# Designing a minibinder against Thorsellia thiosulfate sulfurtransferase

The target is thiosulfate sulfurtransferase from Thorsellia, possibly a single domain of it: MTQEFKAIGIEEARKLIEEGAVLLDIRDIQTYQMIRHANALHLTNDSVSHYLTTLEFESPILIVCYHGHSSQNVAQFFAESGFSAVFSVNGGMTAWAQLFPDDCIEGSL

The starting binder: QKIDKEEEKLFLKMTKKRAKLLLRFYSNFFPDRGDTPESYEEVLKRIPEIAVKFVKRQMKYLERKRERKEAKKKLK

The two are predicted to dock like this:
């Protein structure tokens, strides 16, 4: 039986971040740079191997995309990789930036 | 550098499984996102290396988890 991710709402995701969860944003570079969660790390083809080989297997991992759909496939991949607490965020960054703009930063870093 | 034959078999089995998962992941999720073609091709070439590195970490993690479970059992 492969491990499975859990789809959660933004309020629960915010609580997990306060408790130390890692937030991975899978959106394209232009969208990520335009507006993103202040704590987000960018998950790309170039960075995914780094995170797979450095993140603790018991670390809670949140996956966020634009609207909450493609993040589910990526979350399933991380769960099948043996990470024990993997979550996809319903509503994505579109909803997060509208509901909690203070969590977000704009522009290039 | 002596390697337990059973440990070697497990390592190979886990590495093959990891490589297949990585290939499926890259085939299904990143080709359509507009990431650079060179980045994608470069990752494909490195899949065996990534799988080995991942599995070495996974085996160490599972060993530590087993050891902690046995230690708690002794204390109870």
């Amino acid at each position: 039986m492969t491990q499975e991710f859990k789809a959660i709402g933004i309020e629960e995701a915010r609580k997990l971040i306060e408790e130390g969860a890692v937030l991975l944003d899978i959106r394209d570079i232009q969208t990520y740079q335009m507006i993103r969660h202040a704590n987000a790390l960018h998950l790309t083809n170039d960075s995914v191997s780094h995170y797979l080989t450095t993140l603790e297997f018991e670390s809670p991992i949140l996956i966020v995309c634009y609207h909450g759909h493609s993040s589910q496939n990526v979350a399933q991949f991380f769960a099948e990789s043996g990470f024990s607490a993997v979550f996809s965020v319903n509503g994505g960054m579109t909803a997060w930036a509208q509901l909690f703009p203070d969590d977000c930063i704009e522009g290039s870093l | 550098q002596k390697i337990d034959k059973e440990e070697e078999k497990l390592f190979l089995k886990m590495t093959k499984k990891r490589a297949k998962l990585l290939l499926r992941f890259y085939s299904n999720f990143f080709p359509d996102r507009g990431d650079t073609p060179e980045s994608y091709e470069e990752v494909l070439k490195r899949i065996p290396e990534i799988a080995v590195k991942f599995v070495k970490r996974q085996m160490k993690y599972l060993e530590r988890k087993r050891e902690r479970k046995e230690a708690k059992k002794k204390l109870k």

Every structure and outcome here reflects how a computer prediction sees the interface, and none was measured in a laboratory.

## Contacts around the target's Ser81 and Phe57

What does R18E/R33K do to the starting design?

Arg18, in the binder's first helix, hydrogen-bonds to and rests against the target's Ser81, while Arg33, in the binder's loop, grazes the target's Ile26, Asp28 and Leu43. The pair is predicted to impair binding. No reliable pose emerges, and this trial cannot apportion the blame.

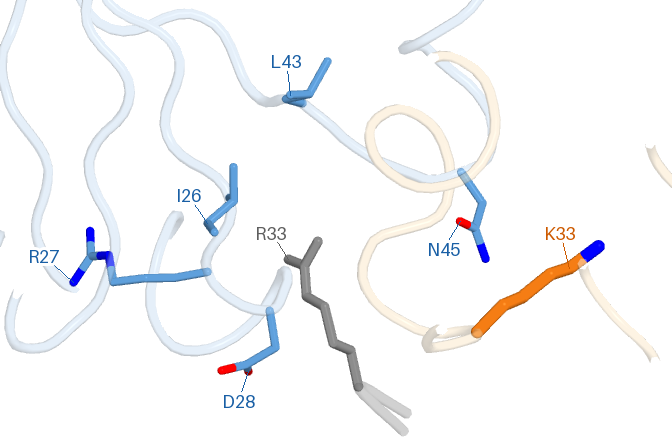
R33K overlaid on the starting pose near Ile26, Asp28 and Leu43, with the old side chain gray, the new one orange and target residues blue. Each close-up shows one of several predicted models, with close polar atoms joined by dashes; the description keeps to bonds found in a majority of the models.

How does R18D fare alone?

It replaces the same partner of the target's Ser81. This too is predicted to impair binding, with no dependable pose. Both acidic replacements may be repelled by the target's nearby Glu80.

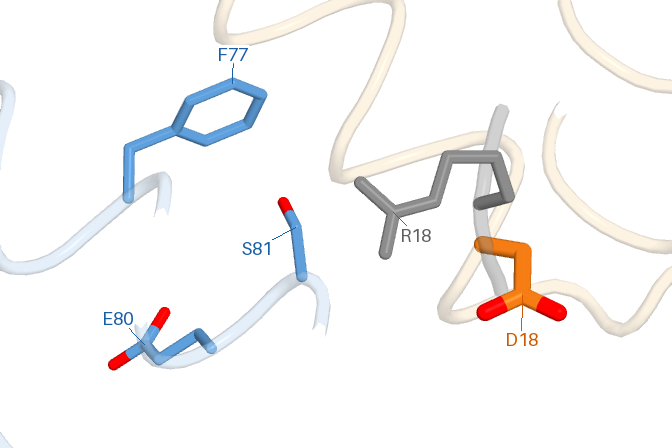
R18D beside the target's Phe77, Glu80 and Ser81.

What about R57K/Q58R, in the second helix?

The binder's Arg57 hydrogen-bonds to the backbone of the target's Leu52, Thr53 and Leu55 and lies against Thr53, Thr54 and Phe57. The binder's Gln58 also touches that phenylalanine. These mutations are predicted to improve binding, and the variant becomes the parent, the design on which further mutations are made. Lys57 keeps the backbone bonds, while Arg58 adds one to the target's Gly82. Arginine's longer reach may explain the gain, though neither mutation is tested alone.

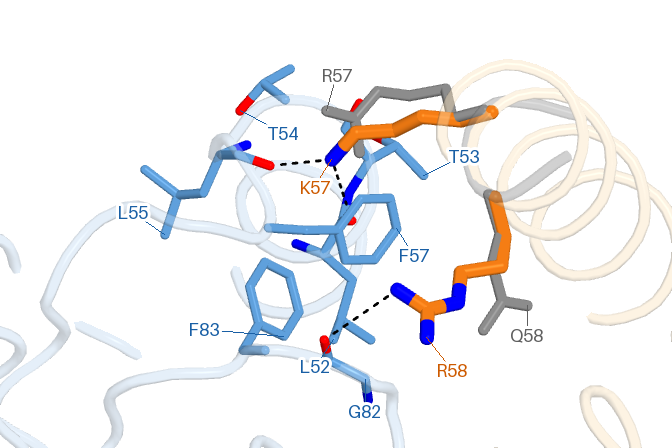
R57K/Q58R with the target's Leu52, Thr53, Leu55, Phe57 and Gly82.

## The binder's aromatic residues and loop

What follows from F25V/F54A?

The binder's Phe25 sits against the target's Val48, Val74 and Phe77, and its Phe54 against Leu52, Phe57 and Ser81. Shrinking both is predicted to impair binding severely, and no convincing complex forms. The smaller side chains probably leave hydrophobic surface uncovered.

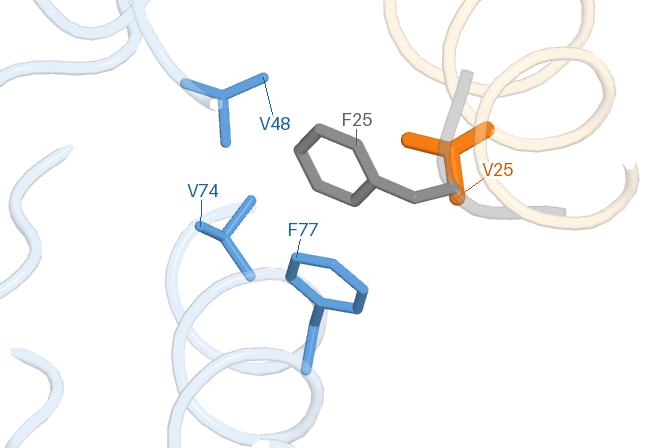
F25V overlaid on the parent's pose, with the target's Val48, Val74 and Phe77.

Where does F29M/P31R lead?

In this parent, the binder's Phe29 touches the target's Ile26 and Val74, and its Pro31 has no lasting partner. Predicted binding hardly moves, so the parent stays. Met29 only brushes the target's Leu43 and Val74, and Arg31 finds no partner. New hydrogen bonds from the binder's Arg33 and Arg46 bring no net benefit.

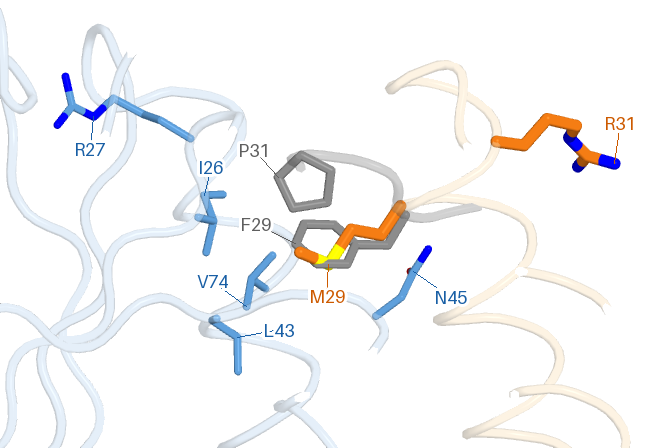
F29M/P31R near the target's Ile26, Leu43 and Val74.

What does D32E do in the loop?

The binder's Asp32 makes no consistent contact with the target. The mutation is predicted to leave binding about the same and is not kept. Glu32 is equally unengaged, with the same charge on a slightly longer side chain.

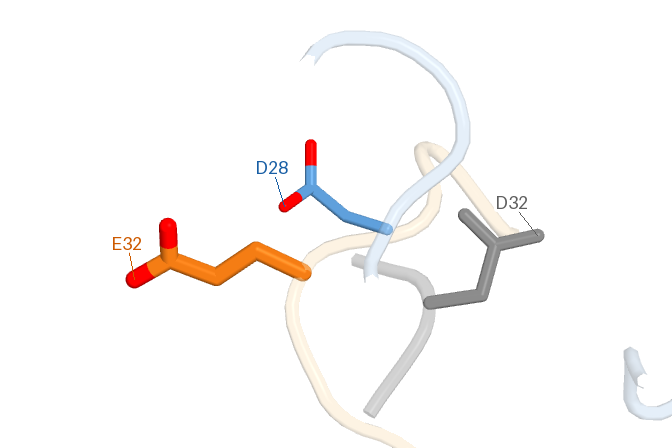
D32E near the target's Asp28, with the parent overlaid on the variant's pose.

## The first helix and the loop after it

How does R18Q compare with the parent?

The binder's Arg18 still leans on the target's Ser81 and hydrogen-bonds to it. Glutamine is predicted to improve binding greatly, making this the new parent. Gln18 keeps the hydrogen bond, and the binder's Leu21 and Leu22 now meet the target's Phe77, with Leu21 also touching Glu80. The binder's Arg58 loses Gly82. A smaller, neutral side chain plausibly lets the helix settle closer without the repulsion an acid would bring.

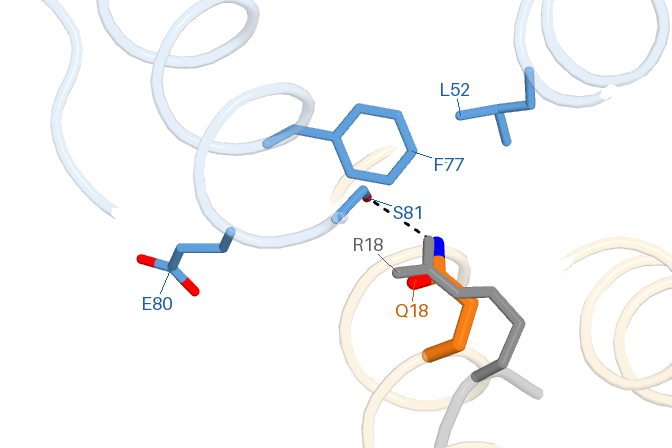
R18Q among the target's Leu52, Phe77, Glu80 and Ser81.

What comes of Y26H/F29M?

The binder's Tyr26 lies against the target's Asn45 and Val48, and its Phe29 now touches Asn45 too. Together the mutations are predicted to improve binding, and both are carried forward. His26 hydrogen-bonds to Asn45, and Met29 rests on the target's Ile26. The binder's Phe25 gains Leu43, and its Arg58 regains Gly82. Histidine may be a better polar partner for asparagine, but this trial does not isolate its effect.

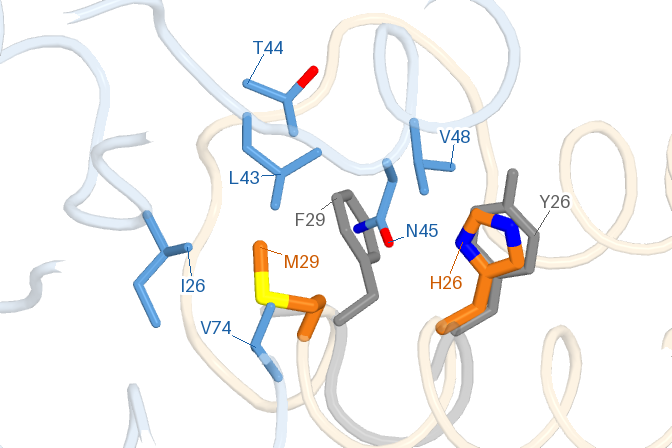
Y26H/F29M with the target's Ile26, Leu43, Asn45 and Val48.

What happens with R33Q?

The binder's Arg33 now hydrogen-bonds to the backbone of the target's Ile26 and Arg27. No real change in binding is predicted, and the parent stands. Gln33 keeps the bond to Ile26 and touches the target's Thr44, suggesting that the positive charge is dispensable.

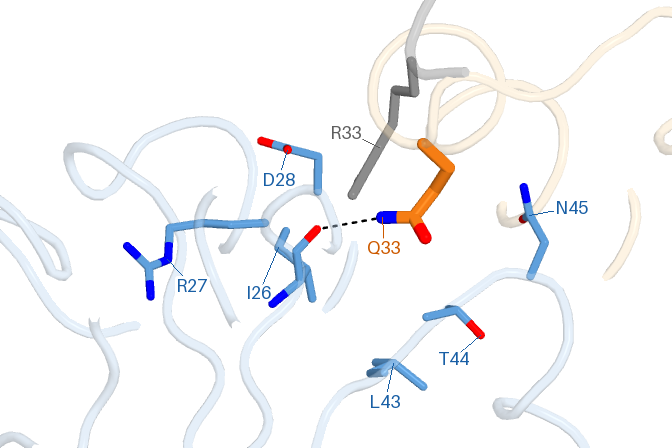
R33Q near the target's Ile26, Arg27 and Thr44.

## The second helix and the hydrophobic contacts

What is the effect of K57Q/R68Y?

The binder's Lys57 bonds to the backbone of the target's Leu52, Thr53 and Leu55 and touches Thr53 and Phe57, while its Arg68 just reaches the target's Glu58. Binding is predicted to stay level, so neither mutation is adopted. Gln57 holds only Thr53, and Tyr68 has no regular contact. The full set of backbone bonds appears unnecessary.

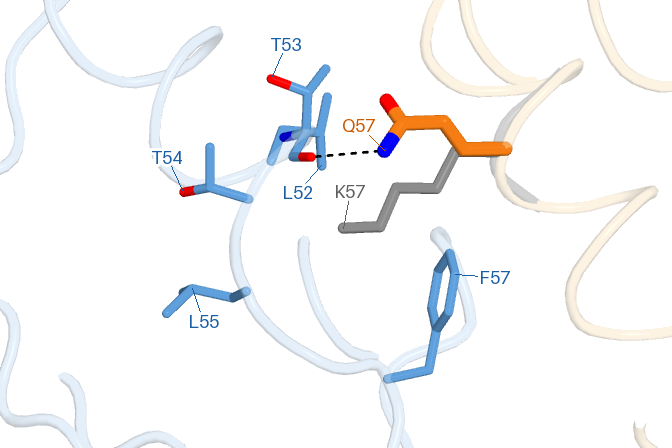
K57Q beside the target's Leu52, Thr53, Leu55 and Phe57.

How does the interface respond to F54Q?

The binder's Phe54 nestles among the target's Leu52, Phe57, Ser81 and Phe83. The swap is predicted to make little difference to binding, and the parent remains. Gln54 still contacts Leu52 and Phe57 and hydrogen-bonds to the backbone of Ser81, while the binder's Leu22 picks up Leu52. Glutamine seems long enough to fill some of the space, and its hydrogen bond may offset the missing ring.

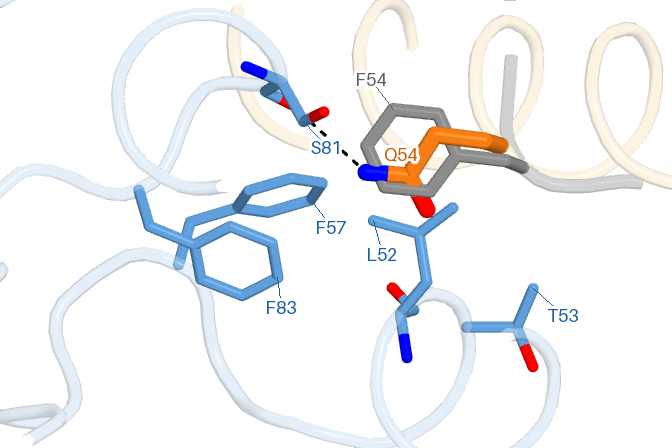
F54Q with the target's Leu52, Phe57, Ser81 and Phe83.

And L22F/F25K?

The binder's Leu22 touches the target's Phe77, and its Phe25 covers Leu43, Val48, Val74 and Phe77. This combination is predicted to impair binding sharply, leaving no trustworthy pose. Burying lysine's charge in a hydrophobic patch is probably costly, and a ring at position 22 may add crowding.

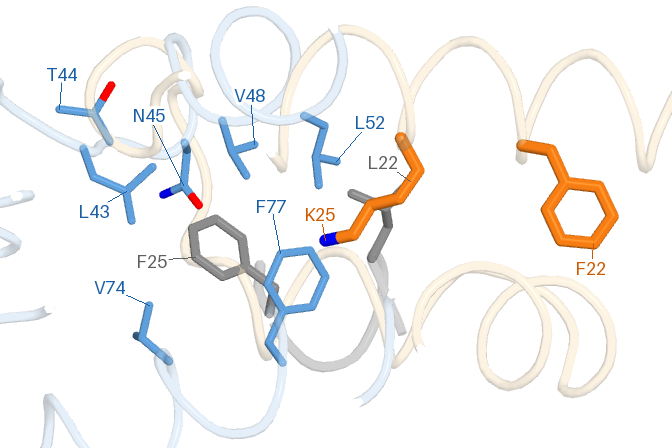
L22F/F25K overlaid on the parent's pose, near the target's Leu43, Val48, Val74 and Phe77.

## Outlying positions and the two helices

What does K69A do?

The binder's Lys69, far along the second helix, has no stable target contact. Predicted binding is essentially unchanged, and the mutation is set aside. Ala69 is likewise clear of the interface.

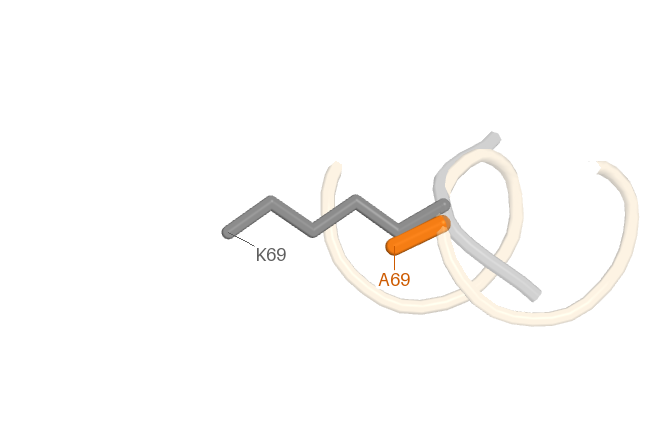
K69A, with no target residue close enough to draw.

How does D32E behave on the current parent?

The binder's Asp32 still lacks a partner on the target. Once again binding is predicted to hold steady, and the parent is retained. Glu32 makes no lasting contact either.

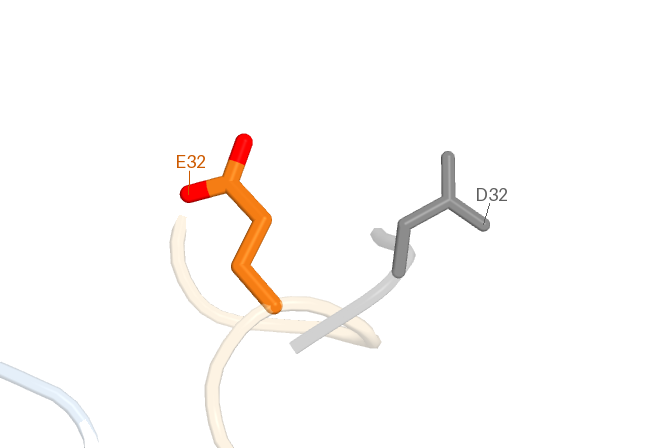
D32E, with no target residue near enough to show.

What results from K5E/R46M?

The binder's Lys5, in the first helix, has no regular target contact, whereas its Arg46, in the second, forms a salt bridge with the target's Asp46. The variant is predicted to impair binding heavily and has no credible pose. Losing the salt bridge is the likelier cause, although the charge reversal at position 5 could contribute.

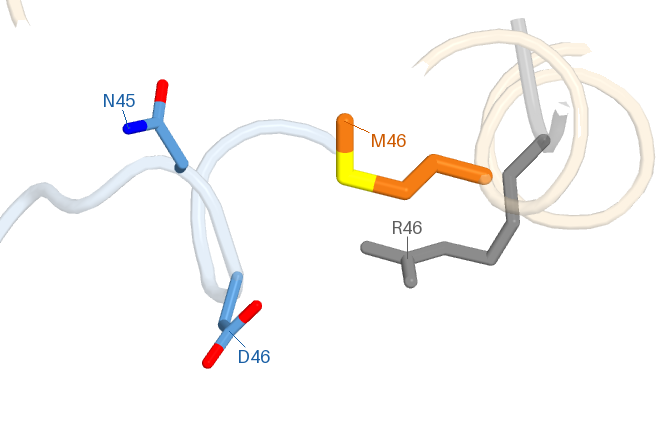
R46M overlaid on the parent's pose, beside the target's Asn45 and Asp46.

How does L22Q/F54G turn out?

The binder's Leu22 meets the target's Phe77, and its Phe54 contacts Leu52, Phe57, Ser81 and Phe83. These mutations are predicted to impair binding greatly, and the binder's placement becomes uncertain. Unlike glutamine at position 54, glycine fills no space and tends to loosen a helix. A polar residue at position 22 may also suit Phe77 poorly.

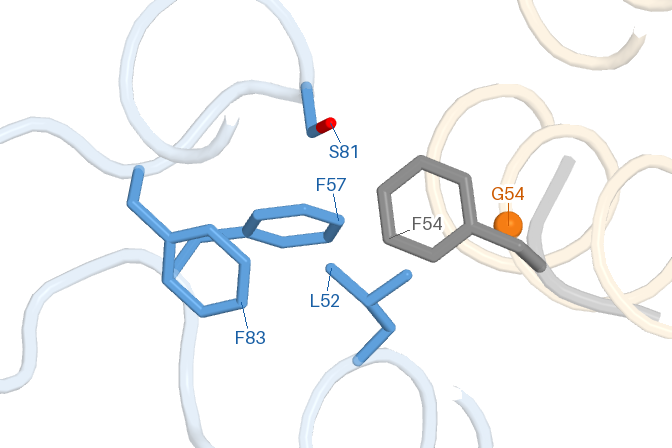
F54G with the target's Leu52, Phe57, Ser81 and Phe83.

What about K57P/R58A?

The binder's Lys57 and Arg58 flank the target's Phe57, bonding to its neighbors' backbone at Leu52, Thr53 and Leu55 and, for Arg58, at the more distant Gly82. Replacing both is predicted to impair binding badly, with no well-defined complex. Neither new side chain can donate a hydrogen bond, and proline probably distorts the helix.

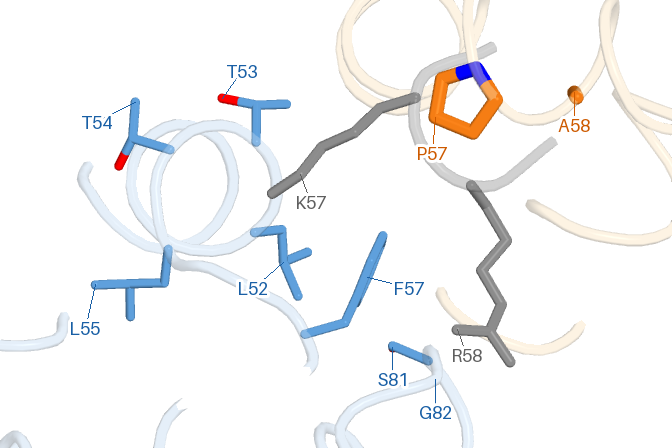
K57P/R58A near the target's Leu52, Thr53, Leu55, Phe57 and Gly82.

What does H26F bring?

The binder's His26 touches the target's Asn45 and hydrogen-bonds to it. This single mutation is predicted to impair binding drastically, and no reliable pose remains. Both histidine and the original tyrosine carry a polar group that phenylalanine lacks, so a ring alone appears insufficient here.

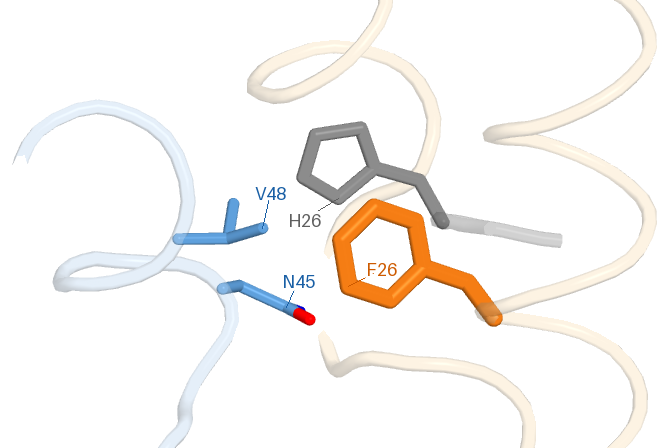
H26F beside the target's Asn45 and Val48.

## What this target wants from a binder

The best design carries R18Q/Y26H/F29M/R57K/Q58R and is predicted to bind far better than the start, with a confidently modelled interface: QKIDKEEEKLFLKMTKKQAKLLLRFHSNMFPDRGDTPESYEEVLKRIPEIAVKFVKKRMKYLERKRERKEAKKKLK

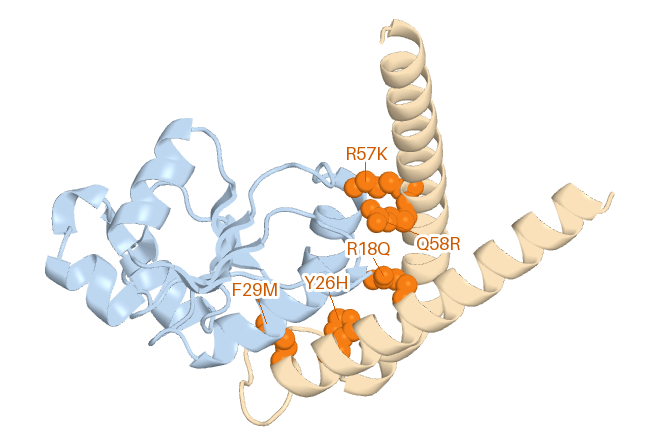
The final complex, with the target pale blue, the binder pale orange and side chains that differ from the start as orange spheres.

On the binder's first helix, the predictions favor hydrophobic cover for the target's Leu43, Val48, Val74 and Phe77, supplied by Phe25 with Leu21 and Leu22 alongside. Polar partners border it: neutral Gln18 for the target's Ser81, and His26 for its Asn45. The binder's Arg24 pairs with the target's Glu80, though it was never varied.

On the second helix, they favor keeping Arg46 opposite the target's Asp46 and a sizeable side chain at position 54, phenylalanine or glutamine, against the target's Leu52 and Phe57. Binder positions 57 and 58 suit long hydrogen-bond donors that reach the target's backbone. Positions 31 to 33, 68 and 69 appear more forgiving.

The clearest things to avoid are an acid at binder position 18 and phenylalanine at 26. Paired mutations also argue, less directly, against a small or charged residue at 25, replacing Leu22 or Arg46, a tiny residue at 54, and proline at 57 with alanine at 58.